# Variants of a helical minibinder against a protein adenylyltransferase

The starting design is a 68-residue minibinder that lays its third and fourth helices against a protein adenylyltransferase from Methanomicrobiaceae. All structures and binding outcomes here are computed, and none is measured.

Target sequence: MEPESAFPDLLKYDKNFEELCRKYKVSEMFIFGSAIRSDFDPEKSDIDIMVSFRKMTPAEHADSYFGLLEELEKYFGCNIDLLEKEAVKNPYLKKNIDESGVMVYASA

Starting binder sequence: SEELRRRAEDVIERVRDEELRRRLRRLFARLLRLGLDRKIKTAINFMQDGEDAAREAVRIIRIILARQ

Folding the sequences together gives this model.
Amino acid sequence: MEPESAFPDLLKYDKNFEELCRKYKVSEMFIFGSAIRSDFDPEKSDIDIMVSFRKMTPAEHADSYFGLLEELEKYFGCNIDLLEKEAVKNPYLKKNIDESGVMVYASA
Amino acid sequence: SEELRRRAEDVIERVRDEELRRRLRRLFARLLRLGLDRKIKTAINFMQDGEDAAREAVRIIRIILARQ
Repeated sequence: MEPESAFPDLLKYDKNFEELCRKYKVSEMFIFGSAIRSDFDPEKSDIDIMVSFRKMTPAEHADSYFGLLEELEKYFGCNIDLLEKEAVKNPYLKKNIDESGVMVYASA
Repeated sequence: SEELRRRAEDVIERVRDEELRRRLRRLFARLLRLGLDRKIKTAINFMQDGEDAAREAVRIIRIILARQ
């Protein structure tokens, strides 16, 4: 039996994580890449995150992107590679995230 | 790093506004000189969103540099 990381699934139950996502008007957030594997070590690896935001002005978007990134780095204690869903142009990467990414937040 | 320099130039060249490109080149040169590789990577990722994001990146990078 191949072990799966429980780490990303548990974030759905963390009130502090949920409020952080809500504060920055996140619509959806996925963790993908090495962080969803059982051998992930946050002291050695970046966490790959794909995000989408609720509708907002360009200034609000920039503030949310950089503010969210800063808070995620504090929350996880490691570097975050933050990508936006609409900015992912590579169809193979997009398909991979759609098939194997773990949704850790979705707005109501 | 030289890879980050090339990536920054690539995203800047996609910006259609010539004055905005000149501003971004100057700001990224300062980030590179200070060795702020993580900030450079983050700015490149953000700017993939398009022209409005590139315009907002000027403001954000200035804040980053001011905190140095």

At the centre of the interface, binder F46 sits among target H61, A62, Y65 and F66, while binder T42 and I60 cover neighbouring parts of the same target helix. Binder D52, E56 and R59, on helix 4, meet the beginning of that helix, between target P58 and D63. On helix 3, binder R38, K41, N45 and D49 face an acid-rich region made up of target D46 and the stretch from N79 to E84.

Each variant is made from, and compared with, the best design so far, called the incumbent. Mutations always refer to the binder.

## 1. R38→Y + E56→W + R59→M

The binder with R38→Y + E56→W + R59→M is predicted to bind far less avidly than the incumbent. It has no reliable placement on the target, so its contacts are unknown. In the incumbent, binder R38 forms salt bridges with target D46 and D81, binder R59 pairs with target D63, and binder E56 lies against target P58, A59 and A62. Neutral replacements cannot keep the salt bridges, and tryptophan may crowd the target helix, but these effects cannot be separated.

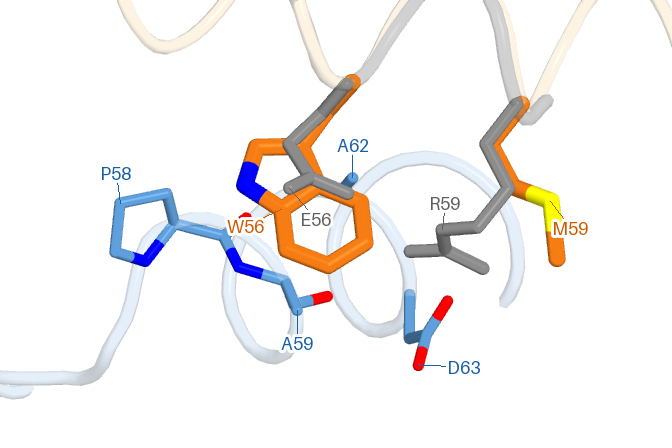
E56→W and R59→M laid onto the incumbent's pose near target P58, A59, A62 and D63, with old side chains gray, new ones orange and target residues blue. In every panel, a dashed line is a polar contact in that particular model; some don't hold up in repeat predictions, and the text doesn't count them.

## 2. E56→S

Set against the incumbent, the E56→S variant is modelled to bind far more weakly. No dependable complex emerges. Serine is probably too short to span target P58, A59 and A62 as glutamate does, a reminder that a charged residue can also supply packing surface.

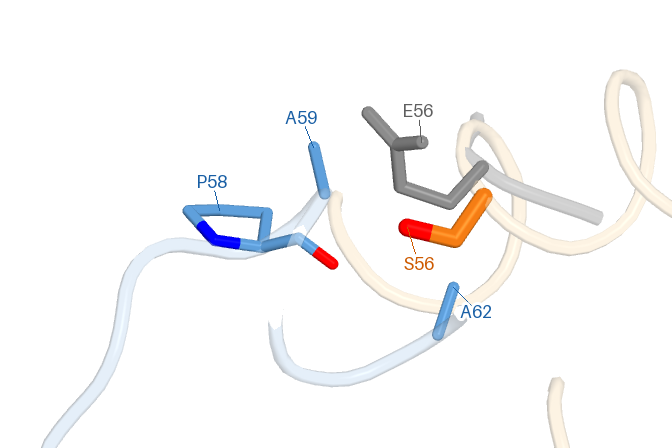
E56→S laid onto the incumbent's pose, beside target P58, A59 and A62.

## 3. F46→I

Swapped into the incumbent, F46→I severely impairs predicted binding. The binder's phenylalanine nestles among target H61, A62, Y65 and F66, whereas the variant cannot be positioned with confidence. Isoleucine is also hydrophobic, which suggests that this site needs the reach and flat shape of the ring.

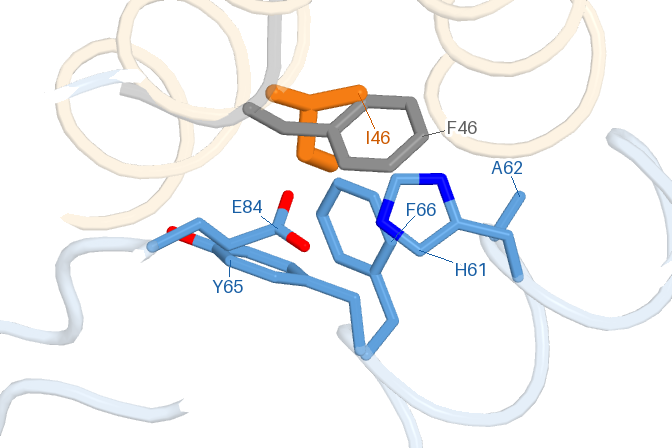
F46→I laid onto the incumbent's pose, among target H61, A62, Y65 and F66.

## 4. R59→Y

For the R59→Y variant, we expect binding to be far weaker than the incumbent's. Binder R59 makes a salt bridge with target D63 and a hydrogen bond to the backbone of target A59. The variant's bound arrangement is uncertain, but tyrosine lacks the positive charge and may be too rigid to reach the same backbone group.

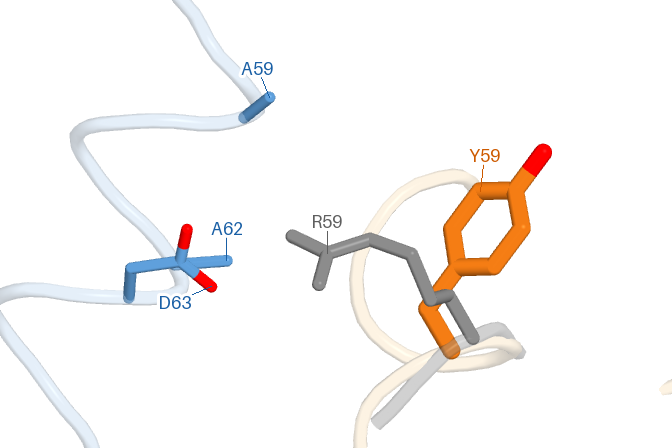
R59→Y laid onto the incumbent's pose, near target A59, A62 and D63.

## 5. K41→H

The computed verdict on K41→H is a greatly impaired binder. Binder K41 forms a salt bridge with target D81, and the variant yields no trustworthy geometry for comparison. Histidine is shorter and mostly uncharged at neutral pH, so it is probably a poor partner for that carboxylate.

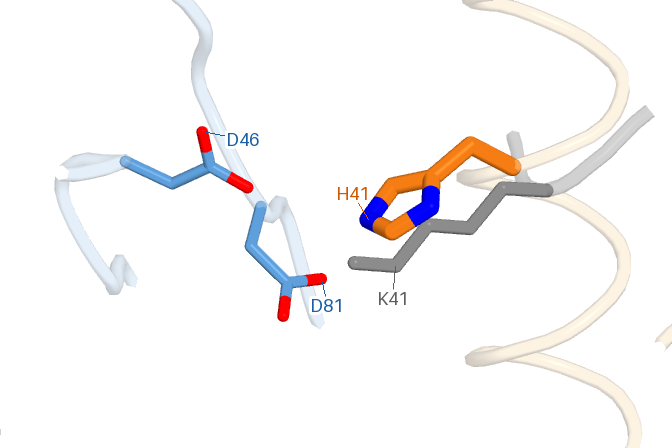
K41→H with target D46 and D81.

## 6. T42→M

With T42→M present, the binder's hold on the target is predicted to loosen sharply. Binder T42 rests against target F66 and L69, while the variant finds no well-defined binding mode. Methionine suits such nonpolar neighbours chemically, so the likelier problem is a lack of room between the helices.

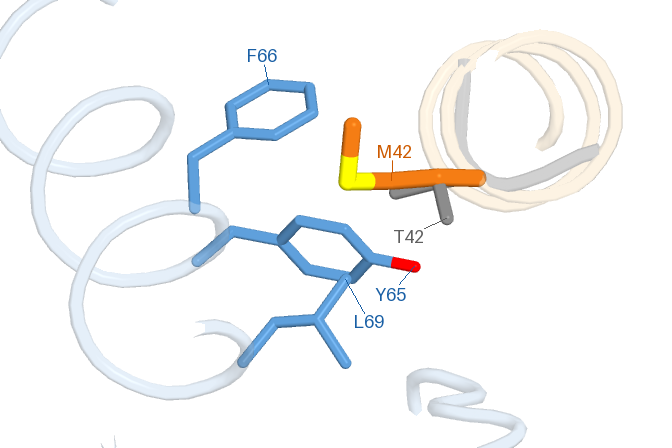
T42→M with target Y65, F66 and L69.

## 7. T42→A

The binder with T42→A is predicted to bind far more avidly than the incumbent. Alanine stays in contact with target F66 but no longer packs against target L69. Elsewhere, binder N45 gains a hydrogen bond to target D81, and binder R38 loses its salt bridge to the same residue. Removing threonine's branch and hydroxyl may let helix 3 settle more comfortably on this nonpolar patch, consistent with the crowding inferred for methionine. T42→A is carried forward.

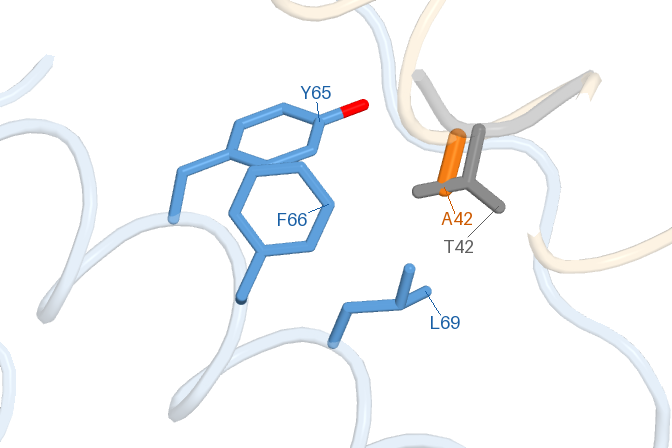
T42→A with target Y65, F66 and L69.

## 8. D37→F

Compared directly, the D37→F variant and the incumbent are modelled to bind about equally. Neither side chain makes steady contact with the target, which may be why so large a chemical change matters so little. The incumbent is retained.

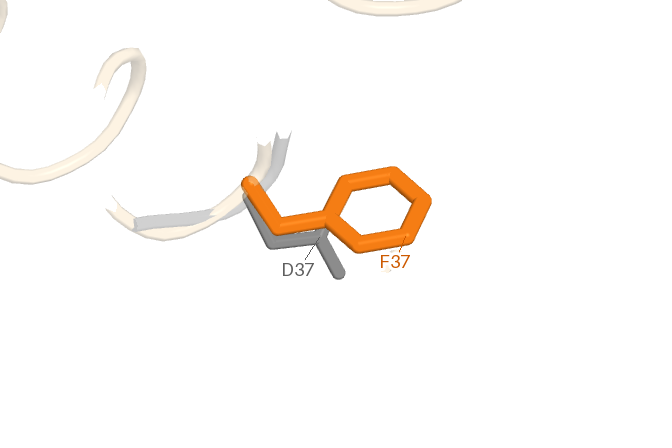
D37→F, with no target residue close enough to be drawn.

## 9. L32→F + D37→F + D49→T

Introduced into the incumbent, L32→F + D37→F + D49→T boosts predicted binding. Binder positions 32, on helix 2, and 37 have no persistent target contact before or after. Binder D49 touches target H61 but puts a negative charge near target E84. Threonine keeps the histidine contact and also lies against target E84 and E86. Relief of charge repulsion is a plausible explanation, although no variant isolates D49→T and the phenylalanines may contribute. All three mutations join T42→A in the incumbent.

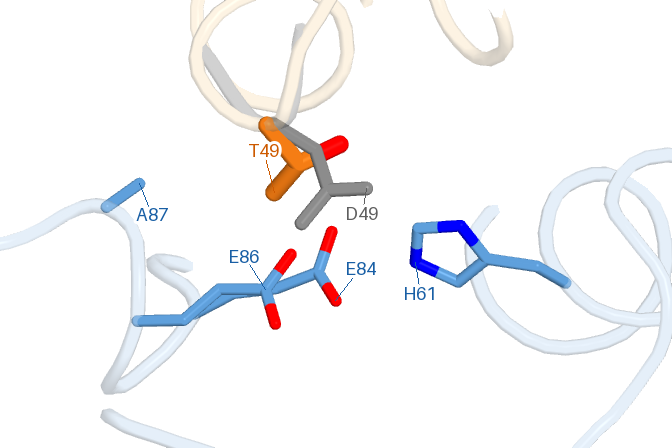
D49→T with target H61, E84, E86 and A87.

## 10. E56→D

For the E56→D variant, we expect far weaker binding than for the incumbent. Aspartate reaches target A62 but loses target P58 and A59. In addition, binder D52 loses contact with target P58, and binder I60 with target A62. Because the charge is unchanged, the result points to side-chain length as important for seating helix 4.

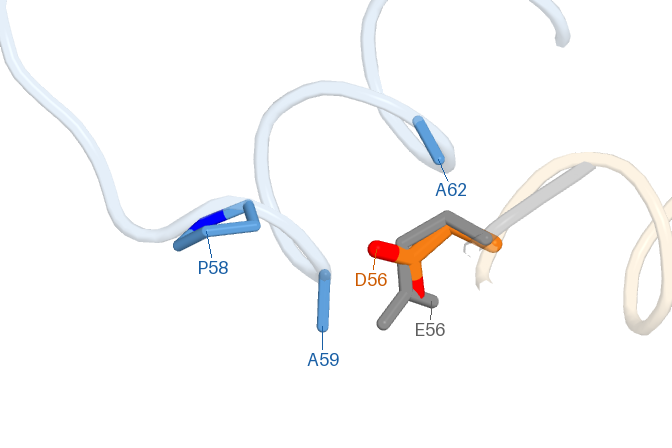
E56→D with target P58, A59 and A62.

## 11. N45→W

For N45→W, the predicted verdict is an impaired binder. In the incumbent, binder N45 hydrogen-bonds to target D81 and the backbone of target L82 while touching target L83. Tryptophan keeps the last contact and adds target A87, and a backbone hydrogen bond appears between binder A42 and target Y65. These gains apparently do not repay the loss of asparagine's hydrogen bonds to the target strand.

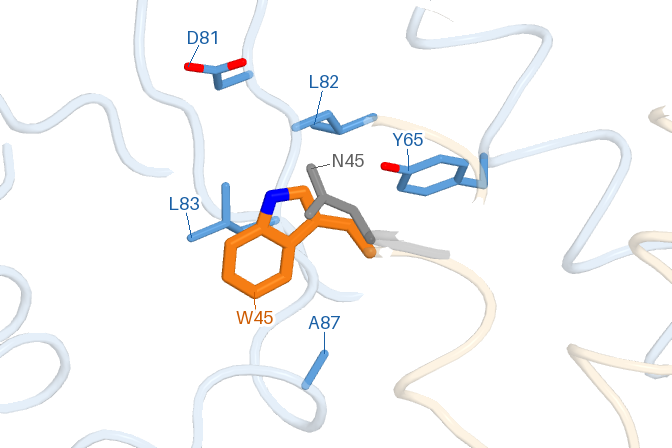
N45→W with target Y65, D81, L82, L83 and A87.

## 12. N45→Q + T49→R + I60→V

With N45→Q + T49→R + I60→V in place, the binder's hold is expected to loosen. Binder Q45 retains the interactions with target D81 and L83 but loses the hydrogen bond to the target L82 backbone. Binder V60 keeps target F66 but no longer reaches target A62. Binder R49 adds salt bridges with target E84 and E86 and a contact with target A87. The cost cannot be assigned to one mutation, but added charge pairs evidently do not guarantee a better design.

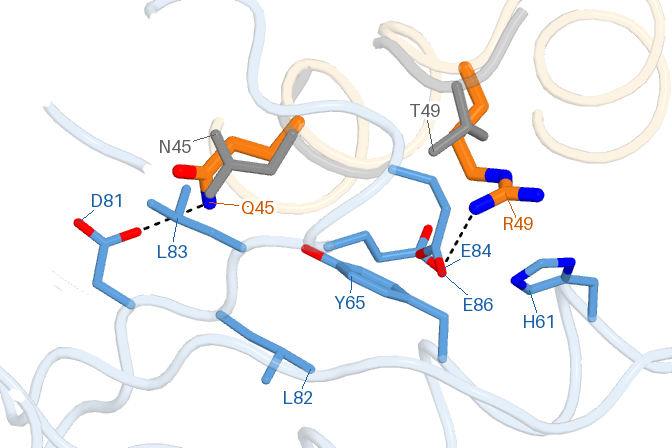
T49→R and N45→Q with target H61, D81, L82, L83, E84 and E86.

## 13. A42→L + N45→E + R59→Y

The binder with A42→L + N45→E + R59→Y is predicted to bind far less avidly than the incumbent. Its position on the target is unresolved. Binder A42 only grazes target Y65, F66 and L69, yet leucine may overfill that space, as proposed for methionine. Binder E45 would bring a negative charge close to target D81. R59→Y gives up the salt bridge to target D63 and is very costly alone in variant 4, so the share of the other mutations is unclear.

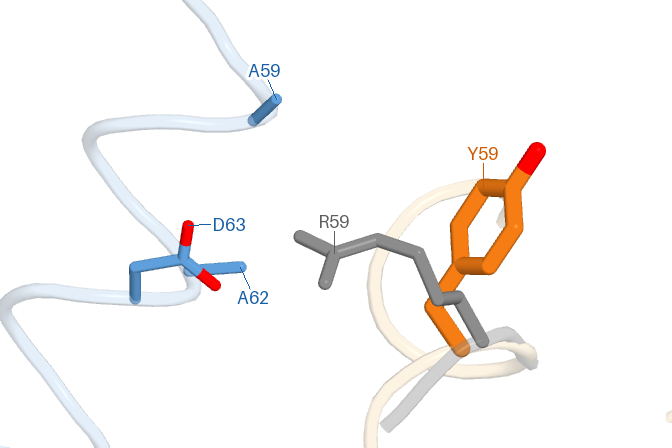
R59→Y laid onto the incumbent's pose, near target A59, A62 and D63.

## 14. E56→R

Relative to the incumbent, the E56→R variant is modelled to bind more weakly. Arginine still covers target P58, A59 and A62, but binder R59 loses its salt bridge with target D63. Length alone therefore seems insufficient. A positive charge about one helical turn from binder R59 may push that side chain out of position.

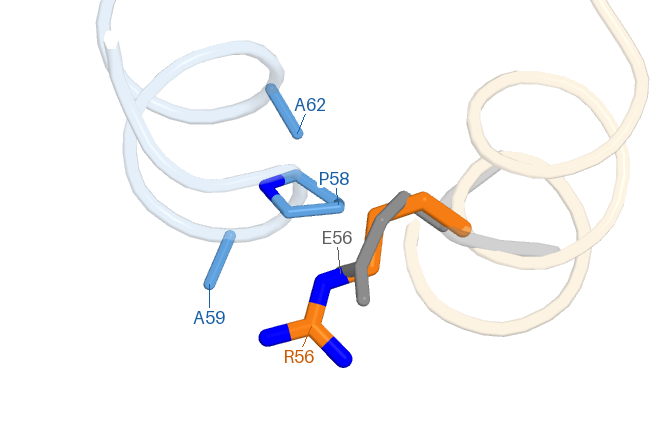
E56→R with target P58, A59 and A62.

## 15. E56→T

Placed in the incumbent, E56→T impairs predicted binding. Threonine touches target A62 but falls short of target P58 and A59, again suggesting a need for reach. The penalty is milder than with aspartate, perhaps because the neighbouring binder contacts survive.

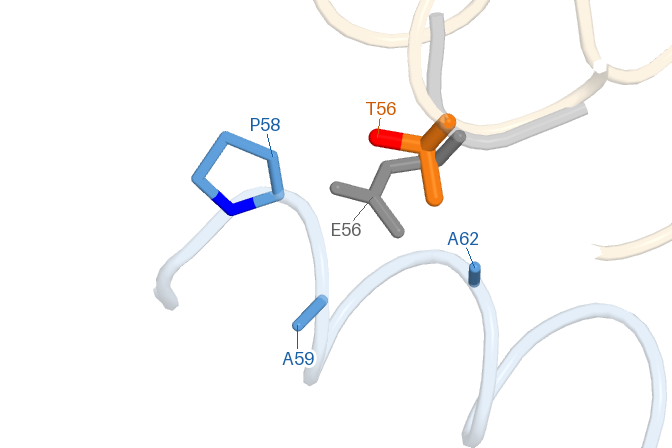
E56→T with target P58, A59 and A62.

## 16. I60→V

For the I60→V variant, we expect binding roughly on par with the incumbent's. Valine loses target A62 but stays against target F66, which binder A42 now also engages, possibly in compensation. This makes I60→V alone an unlikely cause of the decline in variant 12. The incumbent keeps its isoleucine.

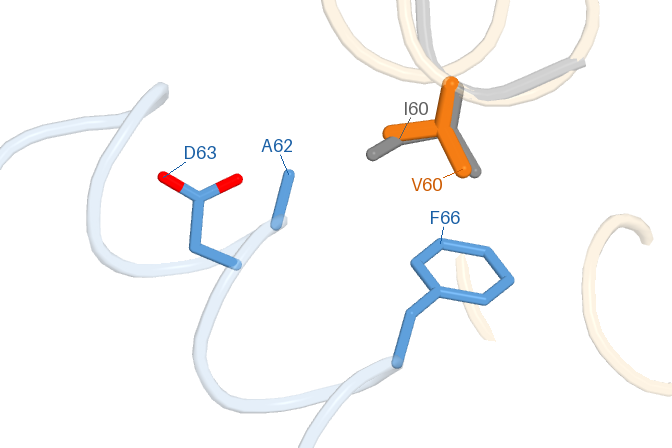
I60→V with target A62, D63 and F66.

## 17. K41→H + E56→L + I60→L

The computed verdict on K41→H + E56→L + I60→L is a severely impaired binder. No convincing bound structure is obtained. In the incumbent, binder K41 forms salt bridges with target D46 and D81, which histidine is unlikely to sustain. The leucines may also disturb packing on target P58, A59, A62 and F66, but variant 5 suggests that K41→H could account for the decline by itself.

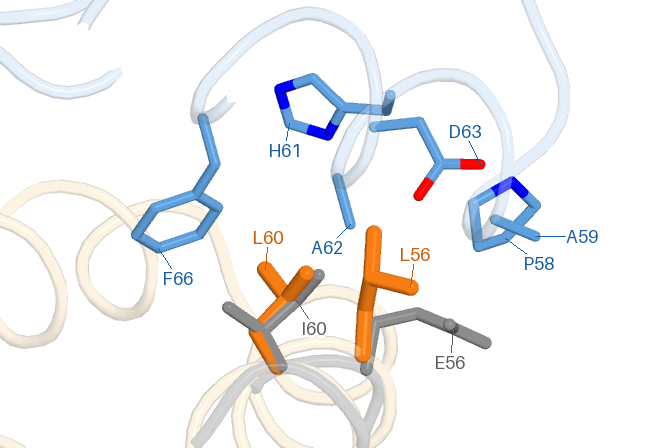
I60→L and E56→L laid onto the incumbent's pose, near target P58, A59, A62 and F66.

## The final design and the target's preferences

The best design overall is variant 9, which carries L32→F + D37→F + T42→A + D49→T. It is predicted to bind far better than the starting design, and its interface is modelled with confidence.

Final binder sequence: SEELRRRAEDVIERVRDEELRRRLRRLFARLFRLGLFRKIKAAINFMQTGEDAAREAVRIIRIILARQ

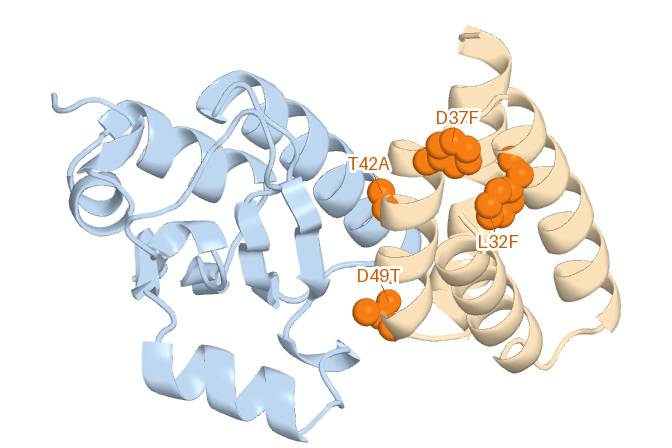
The whole final complex, with the target pale blue, the binder pale orange and the side chains that differ from the start as orange spheres.

The predictions favor a close-fitting nonpolar centre. Binder F46 supplies an aromatic ring for target H61, A62, Y65 and F66, and binder position 42 does best with a small alanine. At binder position 60, isoleucine and valine serve about equally against target F66.

Around this centre, they favor polar side chains of matching charge and reach. Binder K41 pairs with target D46 and D81, and binder R59 with target D63. The short amide of binder N45 hydrogen-bonds to target D81 and the L82 backbone, while binder E56 spans target P58, A59 and A62. Neutral threonine appears suitable at binder position 49, beside target E84 and E86, although that evidence comes from combined mutations. Binder R38 and D52 touch target N79 and P58 respectively, but neither is tested alone.

In the binder, the predictions argue against bulk at position 42, isoleucine in place of the ring at 46, loss of positive charge at 41 or 59, and tryptophan at 45. They also disfavor a shorter or positively charged side chain at 56 and, more tentatively, an acidic one at 49.